# Substitutions in a minibinder against human interleukin-22

Our starting design is a 70-residue minibinder that lays its second and third helices against human interleukin-22. All structures and binding effects here are computed rather than measured, so they may be mistaken.

Target sequence: APISSHCRLDKSNFQQPYITNRTFMLAKEASLADNNTDVRLIGEKLFHGVSMSERCYLMKQVLNFTLEEVLFPQSDRFQPYMQEVVPFLARLSNRLSTCHIEGDDLHIQRNVQKLKDTVKKLGESGEIKAIGELDLLFMSLRNACI

Starting binder: SKSVEELKSELKRILKVLIRNSKKGSKREKFYKNTLKHVDNMSRELVILQIDAFEEFMEVHPEFAKGLDQ

On binder helix 2, Lys27 and Arg28 form salt bridges with the target's Glu69 and Glu68, respectively. The binder's Phe31 rests against target Phe72, Ser75 and Val86, while its Asn34 and His38 meet Asp76 in a target loop.

On binder helix 3, Leu46 touches target Gln83, and Leu49, Gln50 and Ala53 gather around target Pro87. Farther along, binder Glu56 pairs with the target's Arg91 and Arg95, and binder Val60 lies against target Ser97.

Each mutant is made from, and compared with, the best design so far, which we call the working design.

## Leu46→Ser

Can you tell me whether Leu46→Ser is predicted to bind more tightly or more loosely than the starting design?

Result: Probably more loosely, so leucine stays. Serine trades contact with target Gln83 for a hydrogen bond to target Glu84. Other contacts shift too, and binder His38 loses its hydrogen bond to target Asp76. The new bond may not repay that rearrangement.

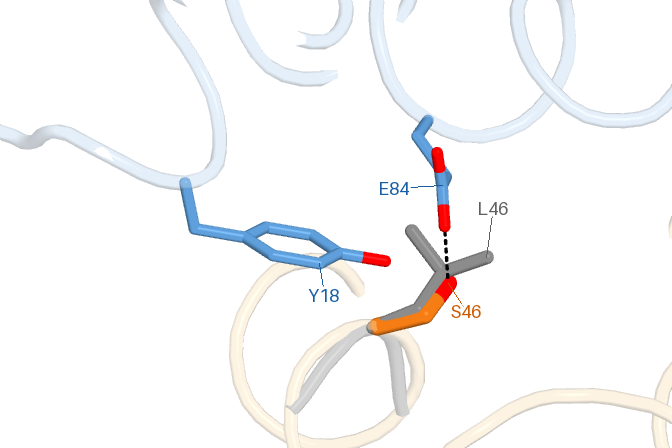
Leu46→Ser near target Tyr18 and Glu84, with the old binder laid onto the new pose, the old side chain gray, the new one orange and target residues blue. These views use one predicted model apiece and draw its polar contacts as dashes; a bond that most other predictions lack is treated as absent in the text.

## Asn34→Asp

Should we expect Asn34→Asp to gain binding?

Result: No, predicted binding is about the same, and we keep asparagine. Aspartate adds a hydrogen bond to target Ser75 but, still lying against target Asp76, brings two negative charges together. These effects may offset each other.

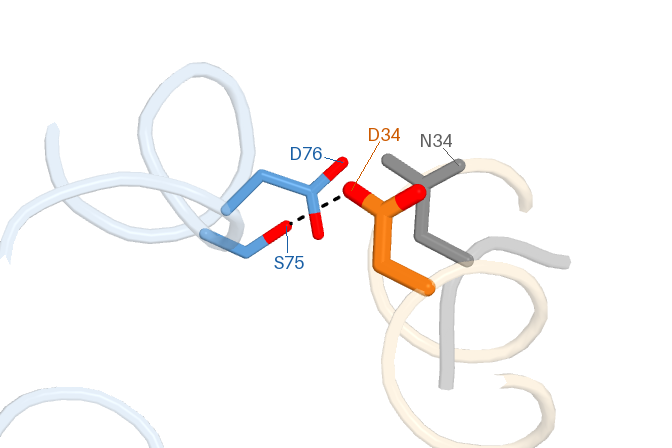
Asn34→Asp beside target Ser75 and Asp76.

## Lys30→Gln and Asn34→Tyr

Does the mutant with Lys30→Gln and Asn34→Tyr bind more tightly in the model?

Result: No, it is predicted to bind far less tightly, and both substitutions are dropped. Beforehand, Lys30 grazes target Pro73 and Asn34 contacts target Asp76; afterward, the binder cannot be placed reliably. Tyrosine may be too bulky beside the loop, though this pair cannot isolate the cause.

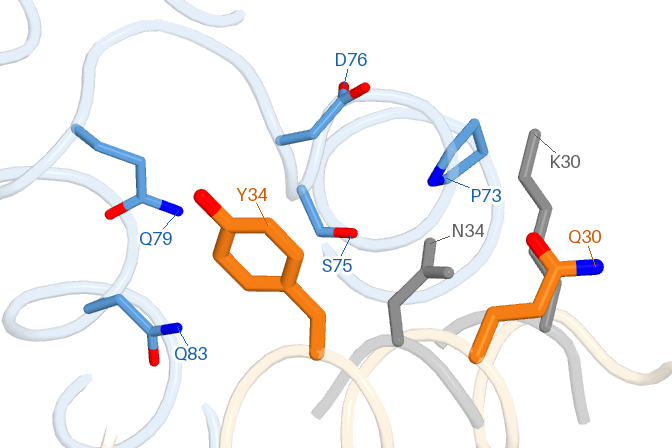
Lys30→Gln and Asn34→Tyr with target Pro73, Ser75, Asp76, Gln79 and Gln83.

## Phe57→Gln and Val60→Tyr

Would you expect Phe57→Gln with Val60→Tyr to tighten or loosen binding?

Result: Predicted binding is much looser, so neither is kept. On helix 3, glutamine only brushes the target, as phenylalanine does, while tyrosine keeps valine's contact with target Ser97 and adds Asn94. Over on helix 2, Lys27 loses its salt bridge to target Glu69, suggesting that the pair disturbs how the whole binder sits.

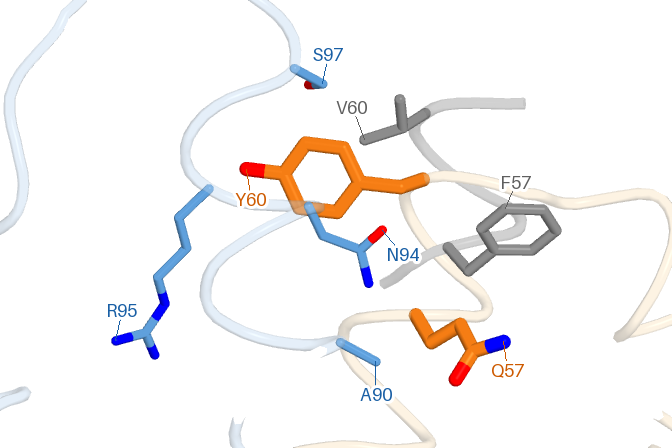
Phe57→Gln and Val60→Tyr with target Ala90, Asn94, Arg95 and Ser97.

## Leu49→Met and Val60→Thr

Should Leu49→Met with Val60→Thr count as a predicted gain?

Result: No, it loses modelled binding and is set aside. Methionine only skims target Pro87, where leucine sits snugly, and threonine leaves target Ser97 to hydrogen-bond with Asn94. The salt bridge from binder Arg28 to target Glu68 also disappears. Either substitution could be responsible.

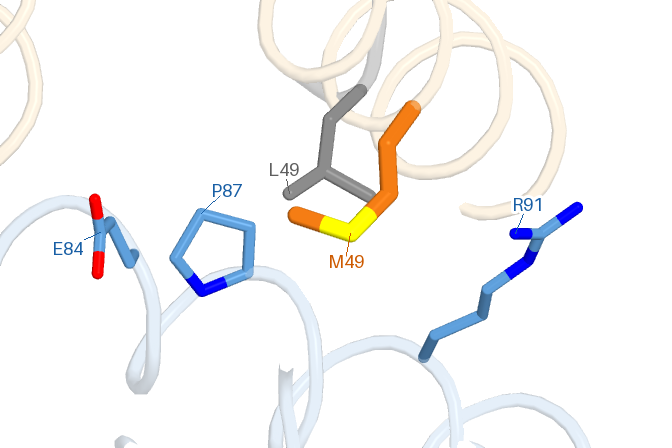
Leu49→Met with target Glu84, Pro87 and Arg91.

## Leu49→Thr

Is Leu49→Thr predicted to bind more tightly than the working design?

Result: No, far less tightly, so leucine remains. The shorter threonine hardly reaches target Pro87. Binder Ala53, one turn along, also loses that proline and its backbone hydrogen bond with target Asn94. The cost plausibly comes from loosening this whole stretch at once.

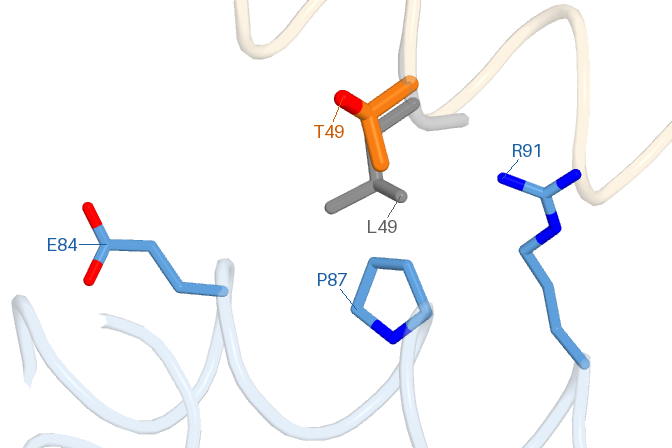
Leu49→Thr with target Glu84, Pro87 and Arg91.

## Asn34→Thr

Which way would you expect Asn34→Thr to move binding, tighter or looser?

Result: Tighter, by prediction, and Thr34 enters the working design. Both side chains lie against target Asp76, so the contacts do not explain the gain. A compact, uncharged polar residue may simply fit well beside this loop.

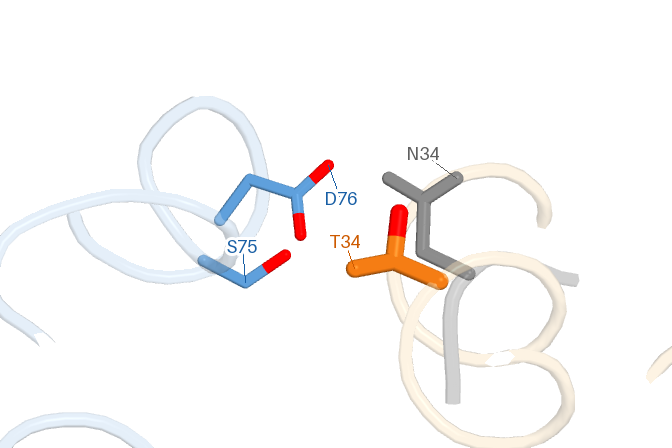
Asn34→Thr beside target Ser75 and Asp76.

## Glu56→Lys and Phe57→Tyr

Do Glu56→Lys and Phe57→Tyr make a gain-of-binding mutant in the model?

Result: No, predicted binding falls sharply, and we keep neither. Glu56 normally bridges to target Arg91 and Arg95, with Phe57 grazing target Asn94, but the mutant has no dependable placement. Putting a positive charge opposite two arginines is the likely trouble, although tyrosine may contribute.

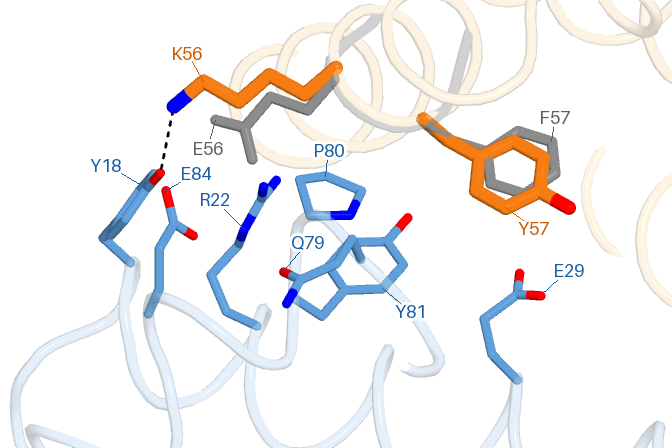
Glu56→Lys and Phe57→Tyr, with the old binder laid onto the new pose, near target residues including Tyr18, Arg22, Tyr81 and Glu84.

## Phe31→Gly and Thr34→Gln

Does combining Phe31→Gly with Thr34→Gln tighten computed binding?

Result: No, it greatly weakens it, and the working design stands. With the binder's position now uncertain, we cannot trust any new contacts. Glycine removes the ring that meets target Phe72, Ser75 and Val86, and tends to destabilize helices, while glutamine lengthens the side chain by target Asp76. Both could matter.

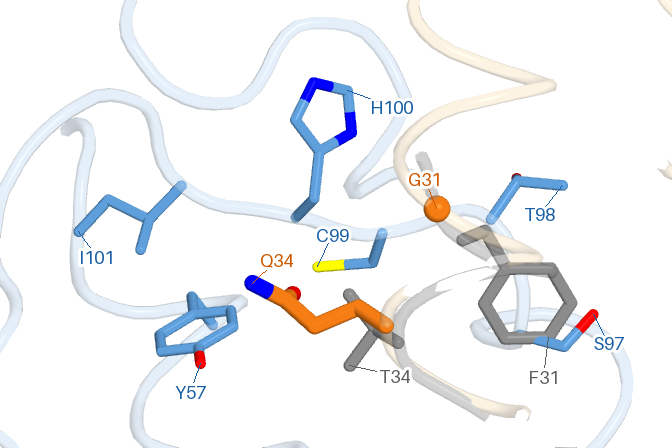
Phe31→Gly and Thr34→Gln, with the old binder laid onto the new pose, near target Tyr57 and Ser97 through Ile101.

## Lys37→His

Would you say Lys37→His is predicted to bind more tightly or more loosely?

Result: Far more loosely, so lysine stays. In the working design, Lys37 reaches from helix 2 to form a salt bridge with target Asp76. Histidine, shorter and mostly neutral, makes no lasting target contact, which probably explains the loss.

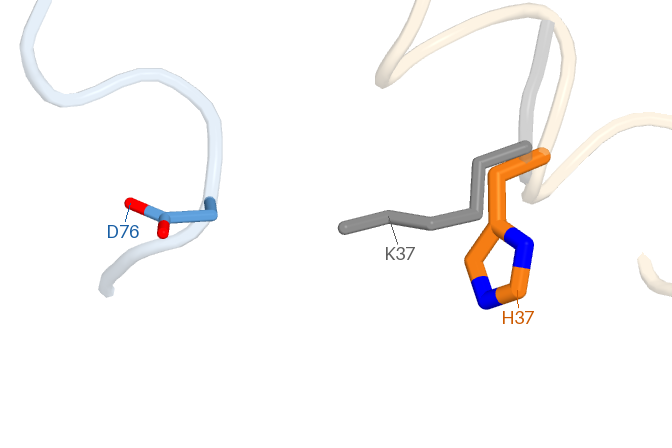
Lys37→His with target Asp76.

## Gln50→His

Should Gln50→His be considered a predicted gain?

Result: Yes, it gains modelled binding, and His50 is carried forward. Histidine keeps glutamine's contact with target Pro87 and adds Gln83, which binder Met42 now touches too. Its flat ring may cover this patch better than a flexible amide side chain.

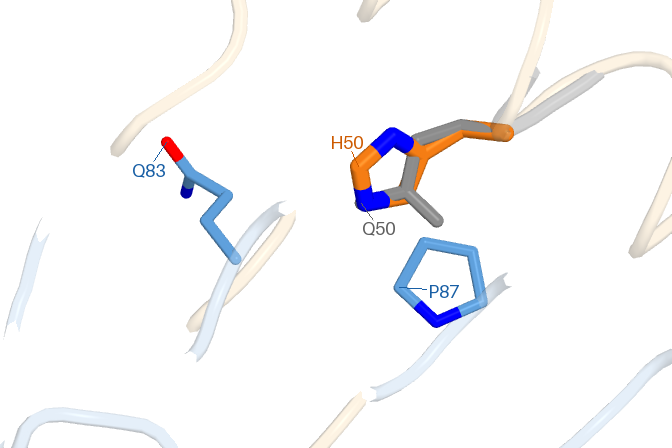
Gln50→His with target Gln83 and Pro87.

## Lys30→Gln and Phe31→Tyr

Is the mutant with Lys30→Gln and Phe31→Tyr expected to bind more tightly?

Result: Yes, slightly, and both join the working design. Glutamine retains lysine's hydrogen bond to the backbone of target Pro73, though with less packing. Tyrosine preserves the ring's contacts with target Phe72, Ser75 and Val86. No new contact explains the small gain, and neither substitution can claim it alone.

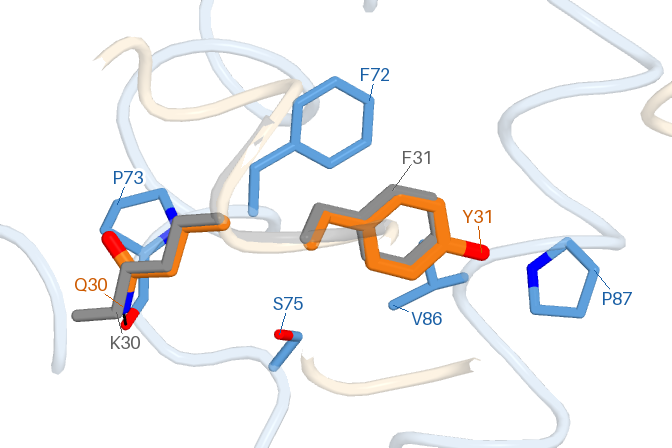
Lys30→Gln and Phe31→Tyr with target Phe72, Pro73, Ser75, Val86 and Pro87.

## Met42→Tyr

Can you tell whether Met42→Tyr tightens or loosens predicted binding?

Result: Neither; it does about as well, and methionine stays. In this comparison, both side chains only brush target Gln83 from a binder loop. Binder His50 gains a hydrogen bond to that glutamine's backbone, without evident benefit.

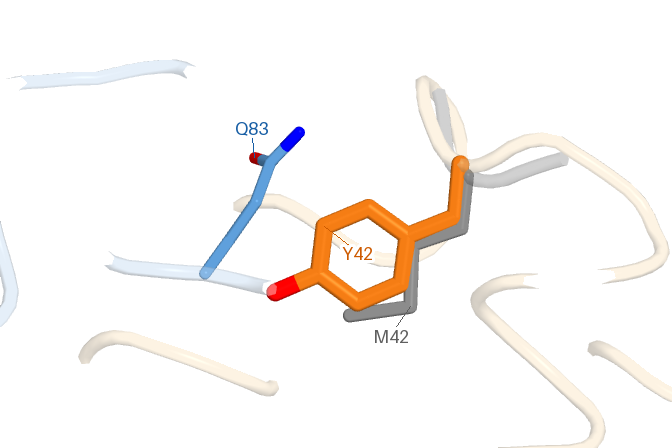
Met42→Tyr with target Gln83.

## Arg28→Val and Leu49→Tyr

Should we expect a gain from Arg28→Val with Leu49→Tyr?

Result: No, the predicted effect is neutral, and neither is adopted. Valine still meets target Phe72 but gives up the salt bridge to Glu68. Tyrosine spreads beyond target Pro87 onto Phe88 and Arg91. Its broader contact may compensate for losses elsewhere, or both substitutions may matter little.

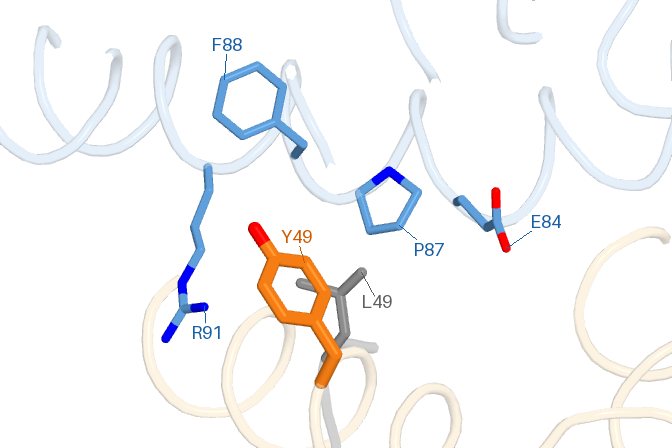
Leu49→Tyr with target Glu84, Pro87, Phe88 and Arg91.

## Ala53→Glu

Does Ala53→Glu bind more tightly in the model?

Result: No, predicted binding is about as tight, so alanine remains. Glutamate keeps the contacts with target Pro87, Arg91 and Asn94, reaches Ala90 and adds a hydrogen bond to Asn94. The cost of stripping water from a charged group may cancel those additions.

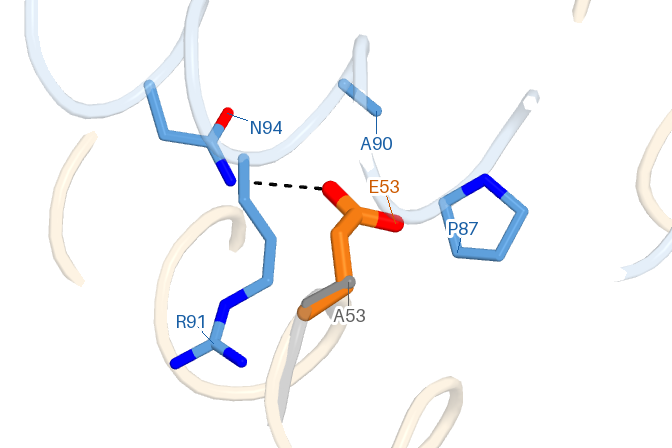
Ala53→Glu with target Pro87, Ala90, Arg91 and Asn94.

## Thr34→Ser and Leu49→Lys

Would you expect tighter or looser binding from Thr34→Ser with Leu49→Lys?

Result: Neither; modelled binding is similar, and the working design is unchanged. Serine replaces threonine's packing against target Asp76 with hydrogen bonds to Ser75 and Asp76, while lysine largely lets go of target Pro87. The polar gains may balance the lost packing.

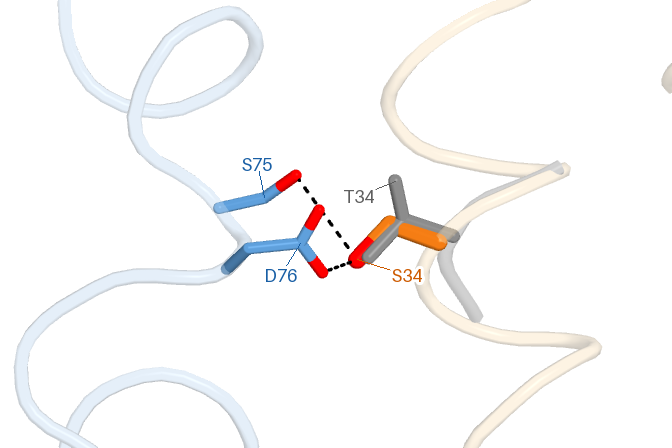
Thr34→Ser beside target Ser75 and Asp76.

## Glu56→Asp

Does Glu56→Asp count as a gain in computed binding?

Result: No, it is neutral, and we keep glutamate. The shorter aspartate loses the salt bridge to target Arg95 but holds Arg91, and touches target Asn94 as binder Phe57 releases it. Retaining a negative charge here appears to be enough.

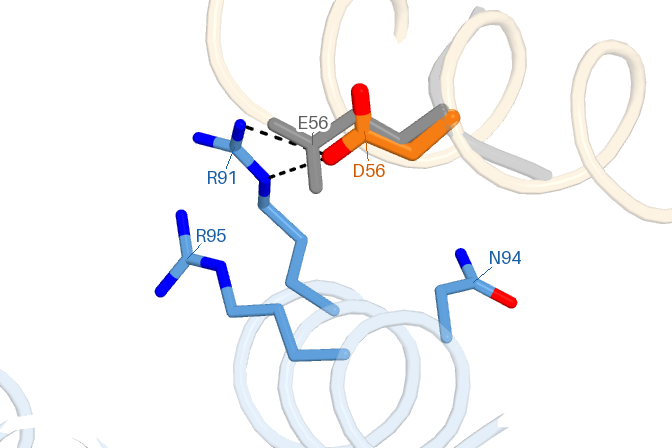
Glu56→Asp with target Arg91, Asn94 and Arg95.

## The final design and what the target wants

The best design overall carries Lys30→Gln, Phe31→Tyr, Asn34→Thr and Gln50→His. It is predicted to bind far better than the start, with a confidently modelled interface.

Final binder: SKSVEELKSELKRILKVLIRNSKKGSKREQYYKTTLKHVDNMSRELVILHIDAFEEFMEVHPEFAKGLDQ

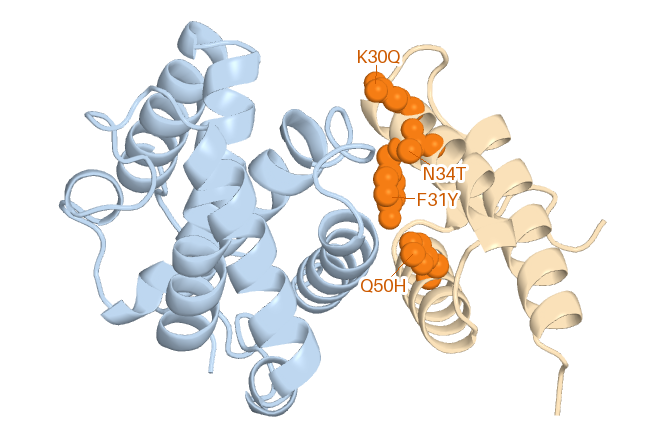
The whole final complex, with the target pale blue, the binder pale orange and side chains that differ from the start as orange spheres.

On binder helix 2, the predictions favor an aromatic ring at 31 against target Phe72, Ser75 and Val86. Beside target Asp76, they favor a small, uncharged polar residue at 34 and a long, positive one at 37. Binder Lys27, Arg28, Gln30 and His38 supply further polar contacts, though Arg28 can be replaced without net loss when Tyr49 accompanies the change.

On helix 3, they favor histidine at 50 by target Pro87 and an acidic residue at 56 facing target Arg91. Leucine suits 49, with tyrosine and lysine tolerated in the pairs tested, and 53 accepts alanine or glutamate. Binder Leu46, Phe57 and Val60 are worth retaining.

The predictions argue most directly against threonine at 49 and histidine at 37. Paired substitutions also warn against glycine at 31, bulk at 34 and a positive charge at 56. An extra hydrogen bond is not sufficient reason to choose a residue, since several mutants add one without improving predicted binding.